Mutations in a nanobody directed at an ACT domain-containing protein

The target is an ACT domain-containing protein from Cytophagaceae.

Target sequence: MKVRNNWQIECHHSPETIDRILLPIRKRGLSVISLNYKQADNLDATCTIEFETEENDVERVYKNMLRIQDIKSVNKLS

Starting nanobody, numbered sequentially: EVQLVESGGGLVQPGGSLRLSCAASGFTSSLNVMGWFRQAPGQEREFVAAISLSFGFTDYSDSAEGRFTISRDNAKNTVYLQMNSLKPEDTGVYFCARGSKDFRRGNVDVWGQGTQVTVSS

Here is the predicted structure of the unmutated complex.
């Protein structure tokens, strides 16, 4: 069963950060519905991303994303 | 400032159970992982269990899996560790931990003061 994921990701900004956020999602062939990336100051950024997964893949994507060096936190939105 | 206060430790016989509590206070928007580590005398602090406060996903050490259950009550800012089938090797000080990343990789931002668990006959 596919579920819609709406996540807020706090991260350190670097030229590669958006690509690193997308990698766990693209690696599984998942579709991104929307992405908003805002740099809050020189080194901090917030990314809100919506994407679909199979329900049983959500935890794996979460855990893979937490291991990314630029990521400070990953939280579920509503 | 984030503070963590553990409770529920004590002395139990092998095969017994304990439930640890960790109450969090203070404001933080980014520290959404809580969990437990333990330290036996003369040993390094080792990972036991973690839970994501926003997702509810859990992670357990090999020694904890199948015997311990981590849970959360977000309304009370509290996580619990239910420890069943306790063994003498589970003896140690249990520390509540809070952070934003994977605890297995040593990413803890805030530690509690610890609660003693002793398993002996």
């Amino acid at each position: 069963m596919k579920v819609r994921n709406n996540w807020q990701i706090e991260c350190h900004h670097s030229p590669e950060t958006i690509d690193r956020i997308l990698l766990p999602i693209r690696k599984r062939g998942l579709s991104v519905i929307s992405l908003n990336y805002k740099q809050a100051d020189n080194l901090d950024a917030t990314c809100t991303i919506e994407f679909e997964t199979e329900e049983n893949d959500v935890e794996r994507v979460y855990k893979n994303m937490l291991r990314i060096q630029d990521i400070k936190s990953v939280n579920k939105l509503s | 400032e984030v503070q963590l206060v553990e409770s529920g430790g004590g002395l139990v016989q092998p095969g017994g159970s304990l439930r640890l509590s960790c109450a969090a206070s203070g404001f933080t928007s980014s520290l959404n992982v809580m969990g437990w580590f333990r330290q036996a005398p003369g040993q390094e602090r080792e990972f036991v269990a973690a839970i994501s406060l926003s997702f509810g996903f859990t992670d357990y050490s090999d020694s904890a899996e199948g015997r311990f259950t981590i849970s959360r009550d977000n309304a009370k800012n509290t996580v619990y560790l239910q420890m069943n089938s306790l063994k003498p090797e589970d003896t140690g000080v249990y520390f509540c931990a809070r952070g934003s990343k994977d605890f297995r990789r040593g990413n803890v931002d805030v530690w509690g003061q610890g609660t003693q668990v002793t398993v002996s006959s």

All structures and binding effects described here are computed rather than measured.

1. The binder's first mutations are S to N at position 52, S to T at 54 and S to Q at 100. This variant will presumably bind more strongly than the starting nanobody, and becomes the current lead. In CDR2, the N52 amide adds hydrogen bonds to target Y62, N75 and the V74 backbone, while T54, with its extra methyl, rests against target N75 and K76. These gains may outweigh lost bonds to target K63, R67 and K72.

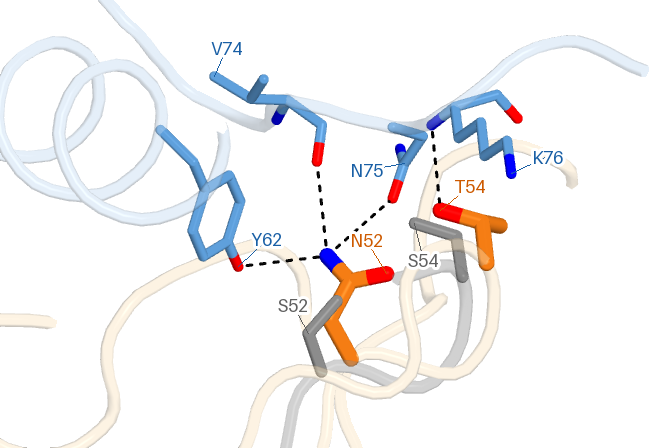
S to N at 52 and S to T at 54 beside target Y62, V74, N75 and K76, with old side chains gray, new ones orange and target residues blue. These views use one predicted model apiece and draw its polar contacts as dashes; only those that persist from model to model count as bonds in the text.

2. With S to D at position 29, F to L at 57 and K to N at 101, the design is expected to bind far more weakly than the current lead, so the mutations are discarded. No reliable pose emerges. Binder K101, in CDR3, ordinarily hydrogen-bonds to the backbone of target L66, I68 and I71, which asparagine may be too short to reach.

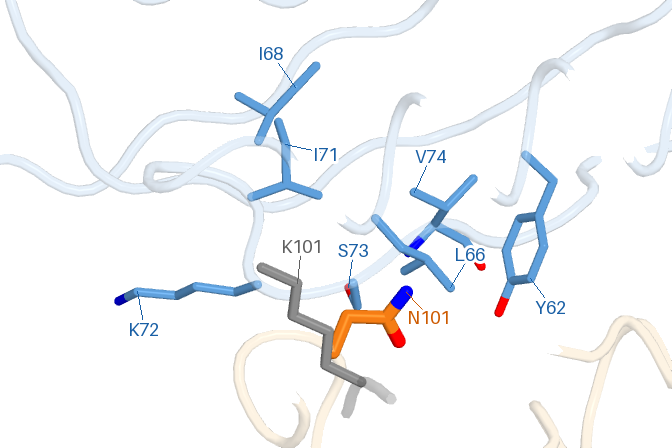
K to N at 101, with target L66, I68, I71 and K72.

3. There is reason to expect that F to P at position 55, F to K at 57 and R to Q at 105 make binding much weaker. The binder's placement is uncertain, perhaps because CDR2 loses both rings that lie against target Y62 and its neighbours.

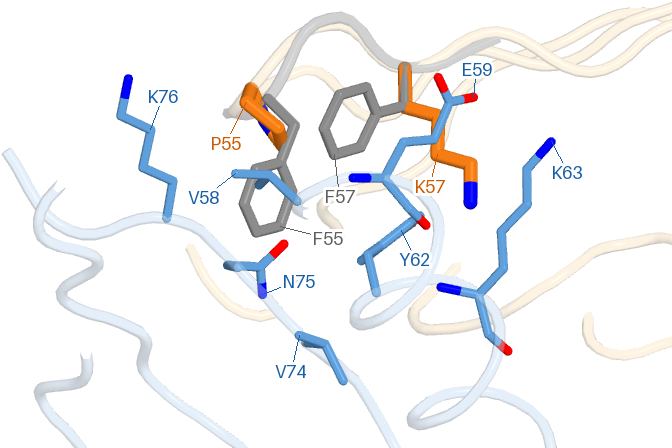
F to P at 55 and F to K at 57, overlaid on the earlier pose near target V58, Y62 and V74.

4. The design with N to Y at position 52, F to R at 57 and D to T at 102 will presumably bind far more weakly than the current lead. No dependable complex is modelled. Tyrosine may crowd the amide's site, and arginine may fit poorly against target V58 and Y62.

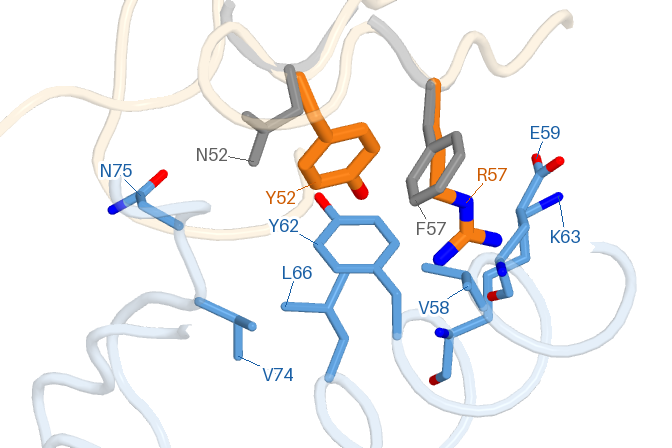
N to Y at 52 and F to R at 57, overlaid on the earlier pose near target V58, Y62 and N75.

5. Given T to N at position 54 and F to L at both 55 and 57, one would expect much looser binding. The geometry is unresolved, but two smaller side chains may cover the surface around target Y62 less fully than two rings.

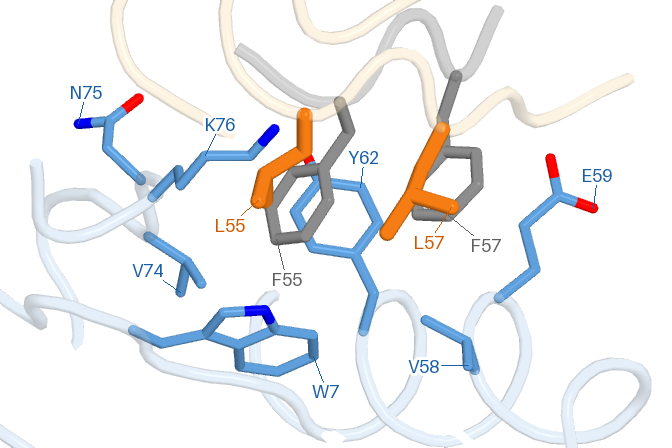
F to L at 55 and 57, with target W7, V58 and Y62.

6. There is reason to expect that F to L at positions 55 and 103, with N to D at 107, makes binding stronger. This design becomes the current lead. Binder L55 retains the ring's contacts with target W7, Y62, V74, N75 and K76. Binder T54 takes over from N52 in bonding to target N75, and the binder's T58 backbone regains target K63. Positions 103 and 107 make no lasting contact, though indirect contributions remain possible.

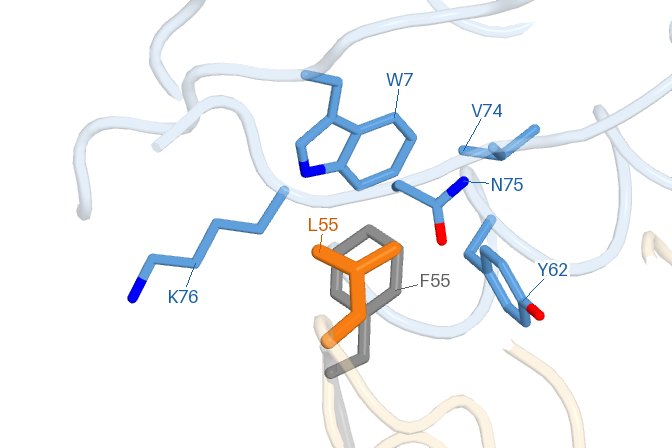
F to L at 55, with target W7, Y62, V74, N75 and K76.

7. The variant with L to F at position 55, F to L at 57 and D to E at 102 will presumably bind far more weakly than the current lead, now design 6. It cannot be placed reliably. Since earlier leads accommodate F55, losing the ring at 57 is a likelier cause.

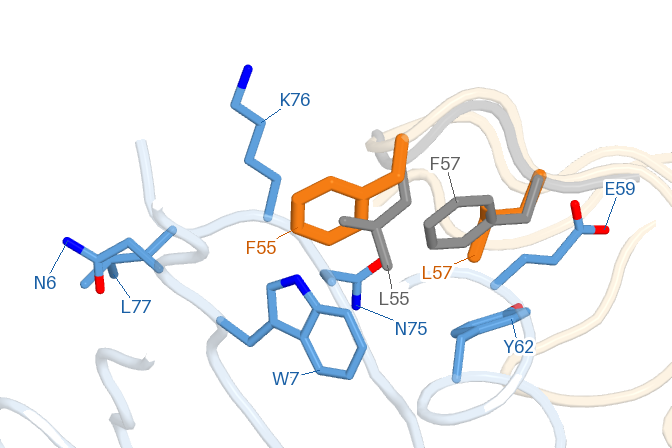
L to F at 55 and F to L at 57, overlaid on the earlier pose near target W7, E59 and Y62.

8. One would expect N to H at position 32, T to E at 54 and F to M at 57 to loosen binding greatly. Binder H32 and M57 keep their predecessors' partners, but E54 loses the hydrogen bonds to target N75 and the K76 backbone. New contacts, including a salt bridge from binder D59 to target K63, apparently cannot compensate.

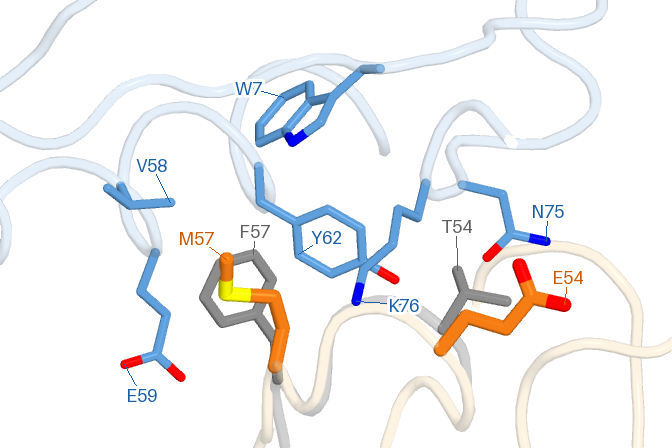
T to E at 54 and F to M at 57, with target E59, Y62, N75 and K76.

9. There is reason to expect that N to R at position 52, L to W at 55 and K to Y at 101 weaken binding severely. No convincing arrangement is found. All three interface residues become bulkier, which may disrupt both packing and hydrogen bonds to the target backbone.

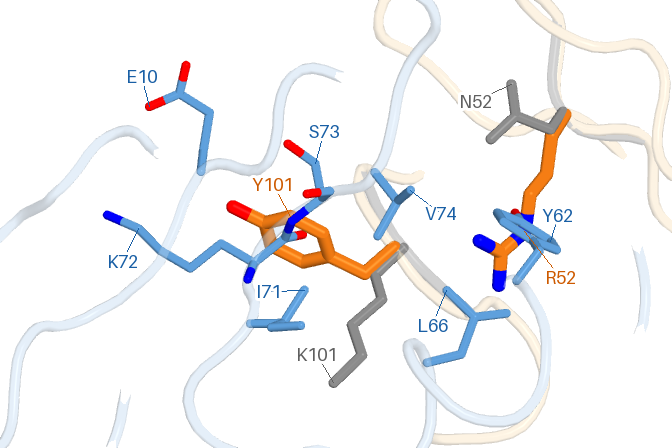
N to R at 52 and K to Y at 101, overlaid on the earlier pose near target Y62, L66 and I71.

10. The design with N to W at position 32, L to R at 55 and Q to W at 100 is predicted to show much weaker binding. Its pose is uncertain. Tryptophan may break the hydrogen bond from N32, in CDR1, to target N75, while arginine brings charge to a largely nonpolar patch.

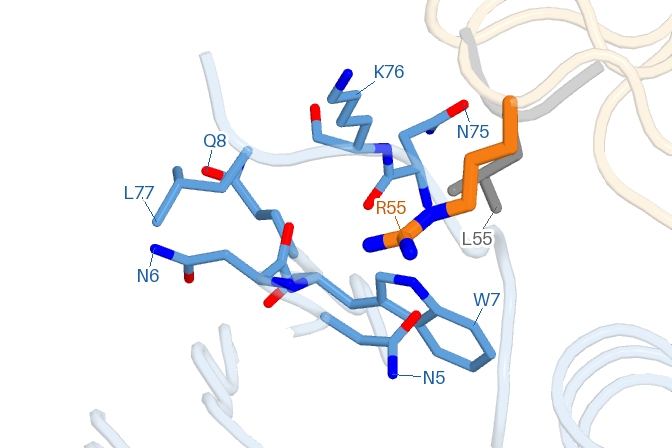
L to R at 55, overlaid on the earlier pose near target W7, N75 and K76.

11. With T to S at position 54, G to R at 106 and D to N at 107, the design is expected to bind more weakly than the current lead. Serine preserves threonine's hydrogen bonds but no longer packs against target N75, suggesting that the methyl helps. Neither CDR3 position touches the target steadily, so contacts cannot establish their role.

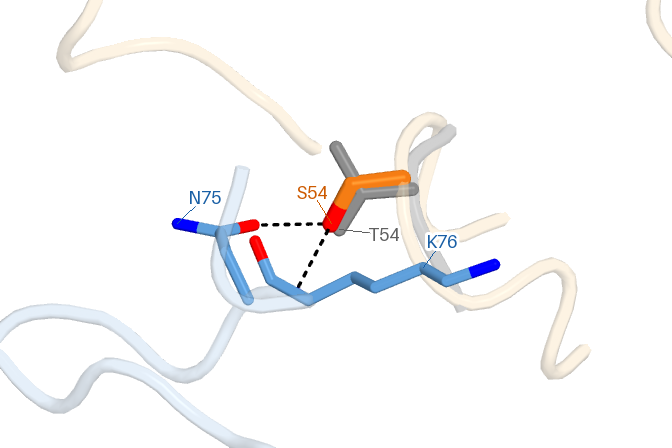
T to S at 54, with target N75 and K76.

12. There is reason to expect that N to L at position 32, K to Y at 101 and D to H at 102 make binding far weaker. Binder L32 cannot hydrogen-bond to target N75, and Y101 merely leans on target K72, forfeiting lysine's backbone bonds. Binder H102 bonds to the target's I71 backbone, seemingly a poor substitute for an ammonium group among carbonyls.

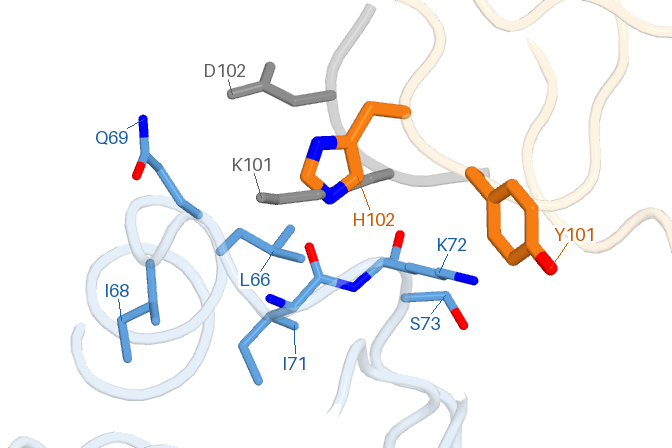
K to Y at 101 and D to H at 102, with target L66, I68, I71 and K72.

13. The variant carrying N to T at position 32, N to R at 52 and F to K at 57 will presumably bind much more weakly. Modelling yields no trustworthy complex. Long, positively charged side chains may be ill suited to the close fit around target Y62.

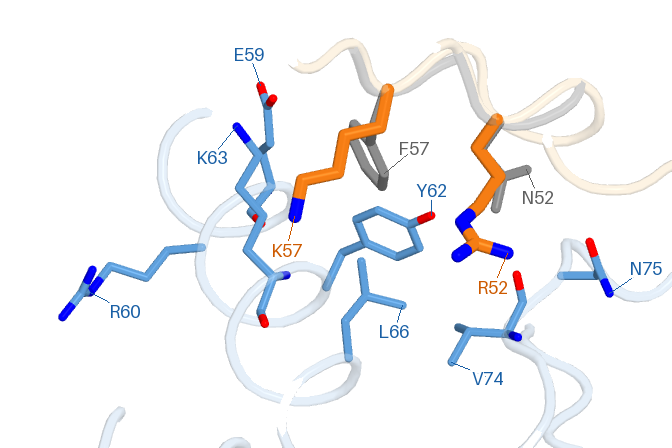
N to R at 52 and F to K at 57, overlaid on the earlier pose near target E59, Y62 and K63.

14. One would expect N to H at position 52, L to V at 55 and D to S at 102 to reduce binding sharply. Binder H52 keeps target Y62 but loses the bond to the V74 backbone. Of leucine's partners, binder V55 reaches only target Y62, suggesting that valine is too short.

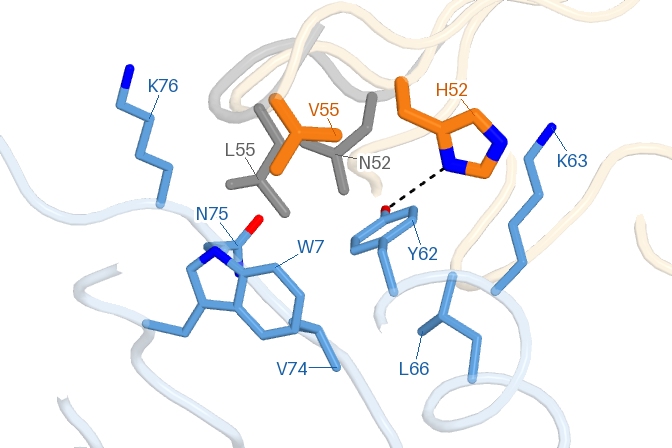
N to H at 52 and L to V at 55, with target W7, Y62 and V74.

15. There is reason to expect that L to F at positions 55 and 103, with Q to S at 100, makes binding much weaker. The contacts do not explain this. Binder F55 touches the same residues as leucine, S100 gains a bond to the target's K72 backbone, and binder N52 replaces T54 in bonding to target N75.

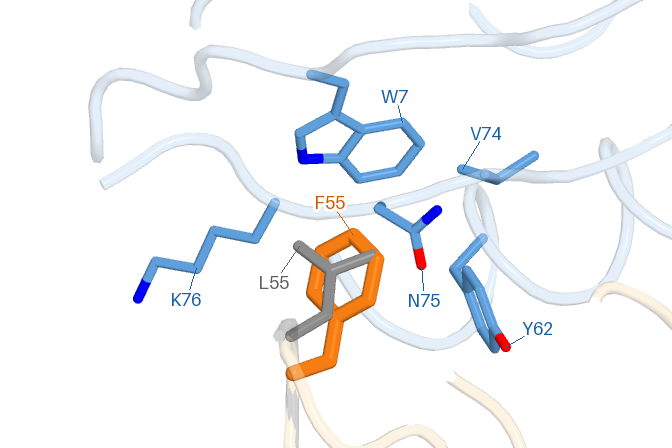
L to F at 55, with target W7, Y62, V74, N75 and K76.

16. The design with T to Y at position 54, F to I at 57 and Q to Y at 100 will presumably bind far more weakly. No pose is credible. Tyrosine probably cannot reproduce threonine's close bonds to target N75 and K76, and isoleucine lacks phenylalanine's flat face.

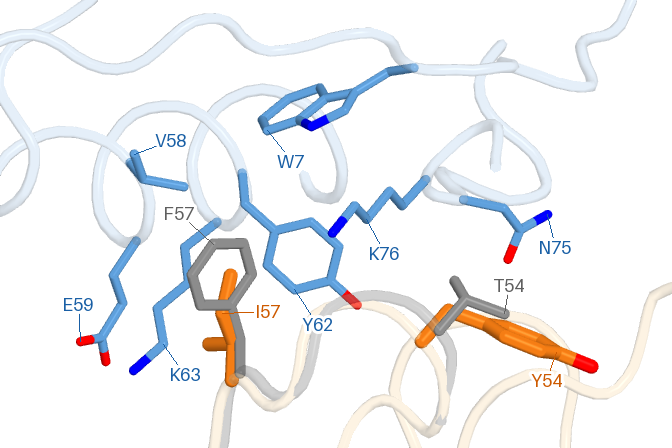
T to Y at 54 and F to I at 57, with target V58, Y62, N75 and K76.

17. Given N to V at position 52, L to I at 55 and T to W at 58, the design is expected to bind much more weakly than the current lead. The binding mode is undetermined, but valine cannot form the amide's hydrogen bonds to target Y62 and V74, which may contribute.

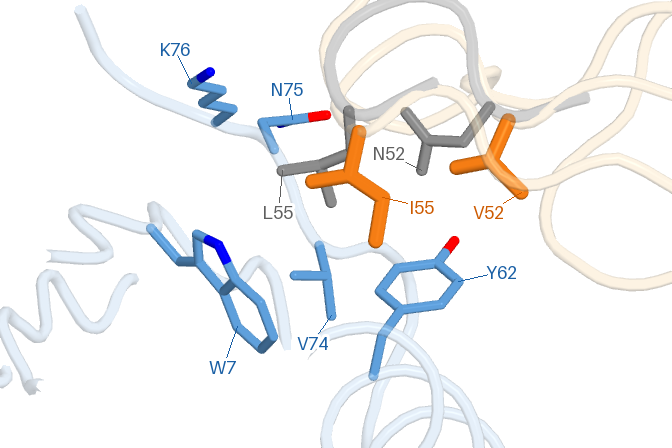
N to V at 52 and L to I at 55, with target W7, Y62 and V74.

The best design overall is design 6, predicted to bind far more strongly than the start, with a confidently modelled interface. It carries forward N52, T54 and Q100 from design 1 and adds L55, L103 and D107.

Final sequence: EVQLVESGGGLVQPGGSLRLSCAASGFTSSLNVMGWFRQAPGQEREFVAAINLTLGFTDYSDSAEGRFTISRDNAKNTVYLQMNSLKPEDTGVYFCARGQKDLRRGDVDVWGQGTQVTVSS

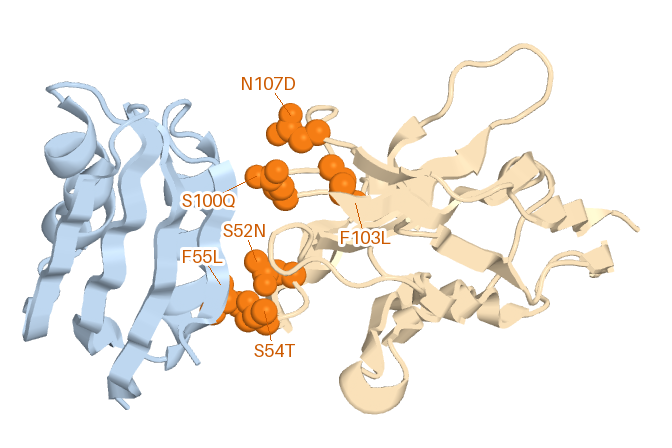
The final complex, with the target pale blue, the binder pale orange and side chains that differ from the start as orange spheres.

Because the mutations always come in groups, individual preferences are inferences. The predictions favor a CDR2 that spans the target helix bearing Y62 and the strand from V74 to K76. This calls for a compact amide at binder position 52 and a small hydroxyl side chain, preferably threonine, at 54, both bonding to that strand's backbone. Leucine suits position 55, beside target W7 and Y62, although phenylalanine reaches the same residues. Phenylalanine is favored at 57, against target V58, E59 and Y62, and every design replacing it is predicted to bind far more weakly.

Around this core, the predictions favor binder N32 for bonding to target N75, the binder's T58 backbone for target K63, and lysine at 101, whose length and charged tip suit the backbone of target L66, I68 and I71. They disfavor combinations that put charge at positions 52, 54, 55 or 57, add bulk at 52 or 54, shorten 55 to valine, or remove the lysine at 101.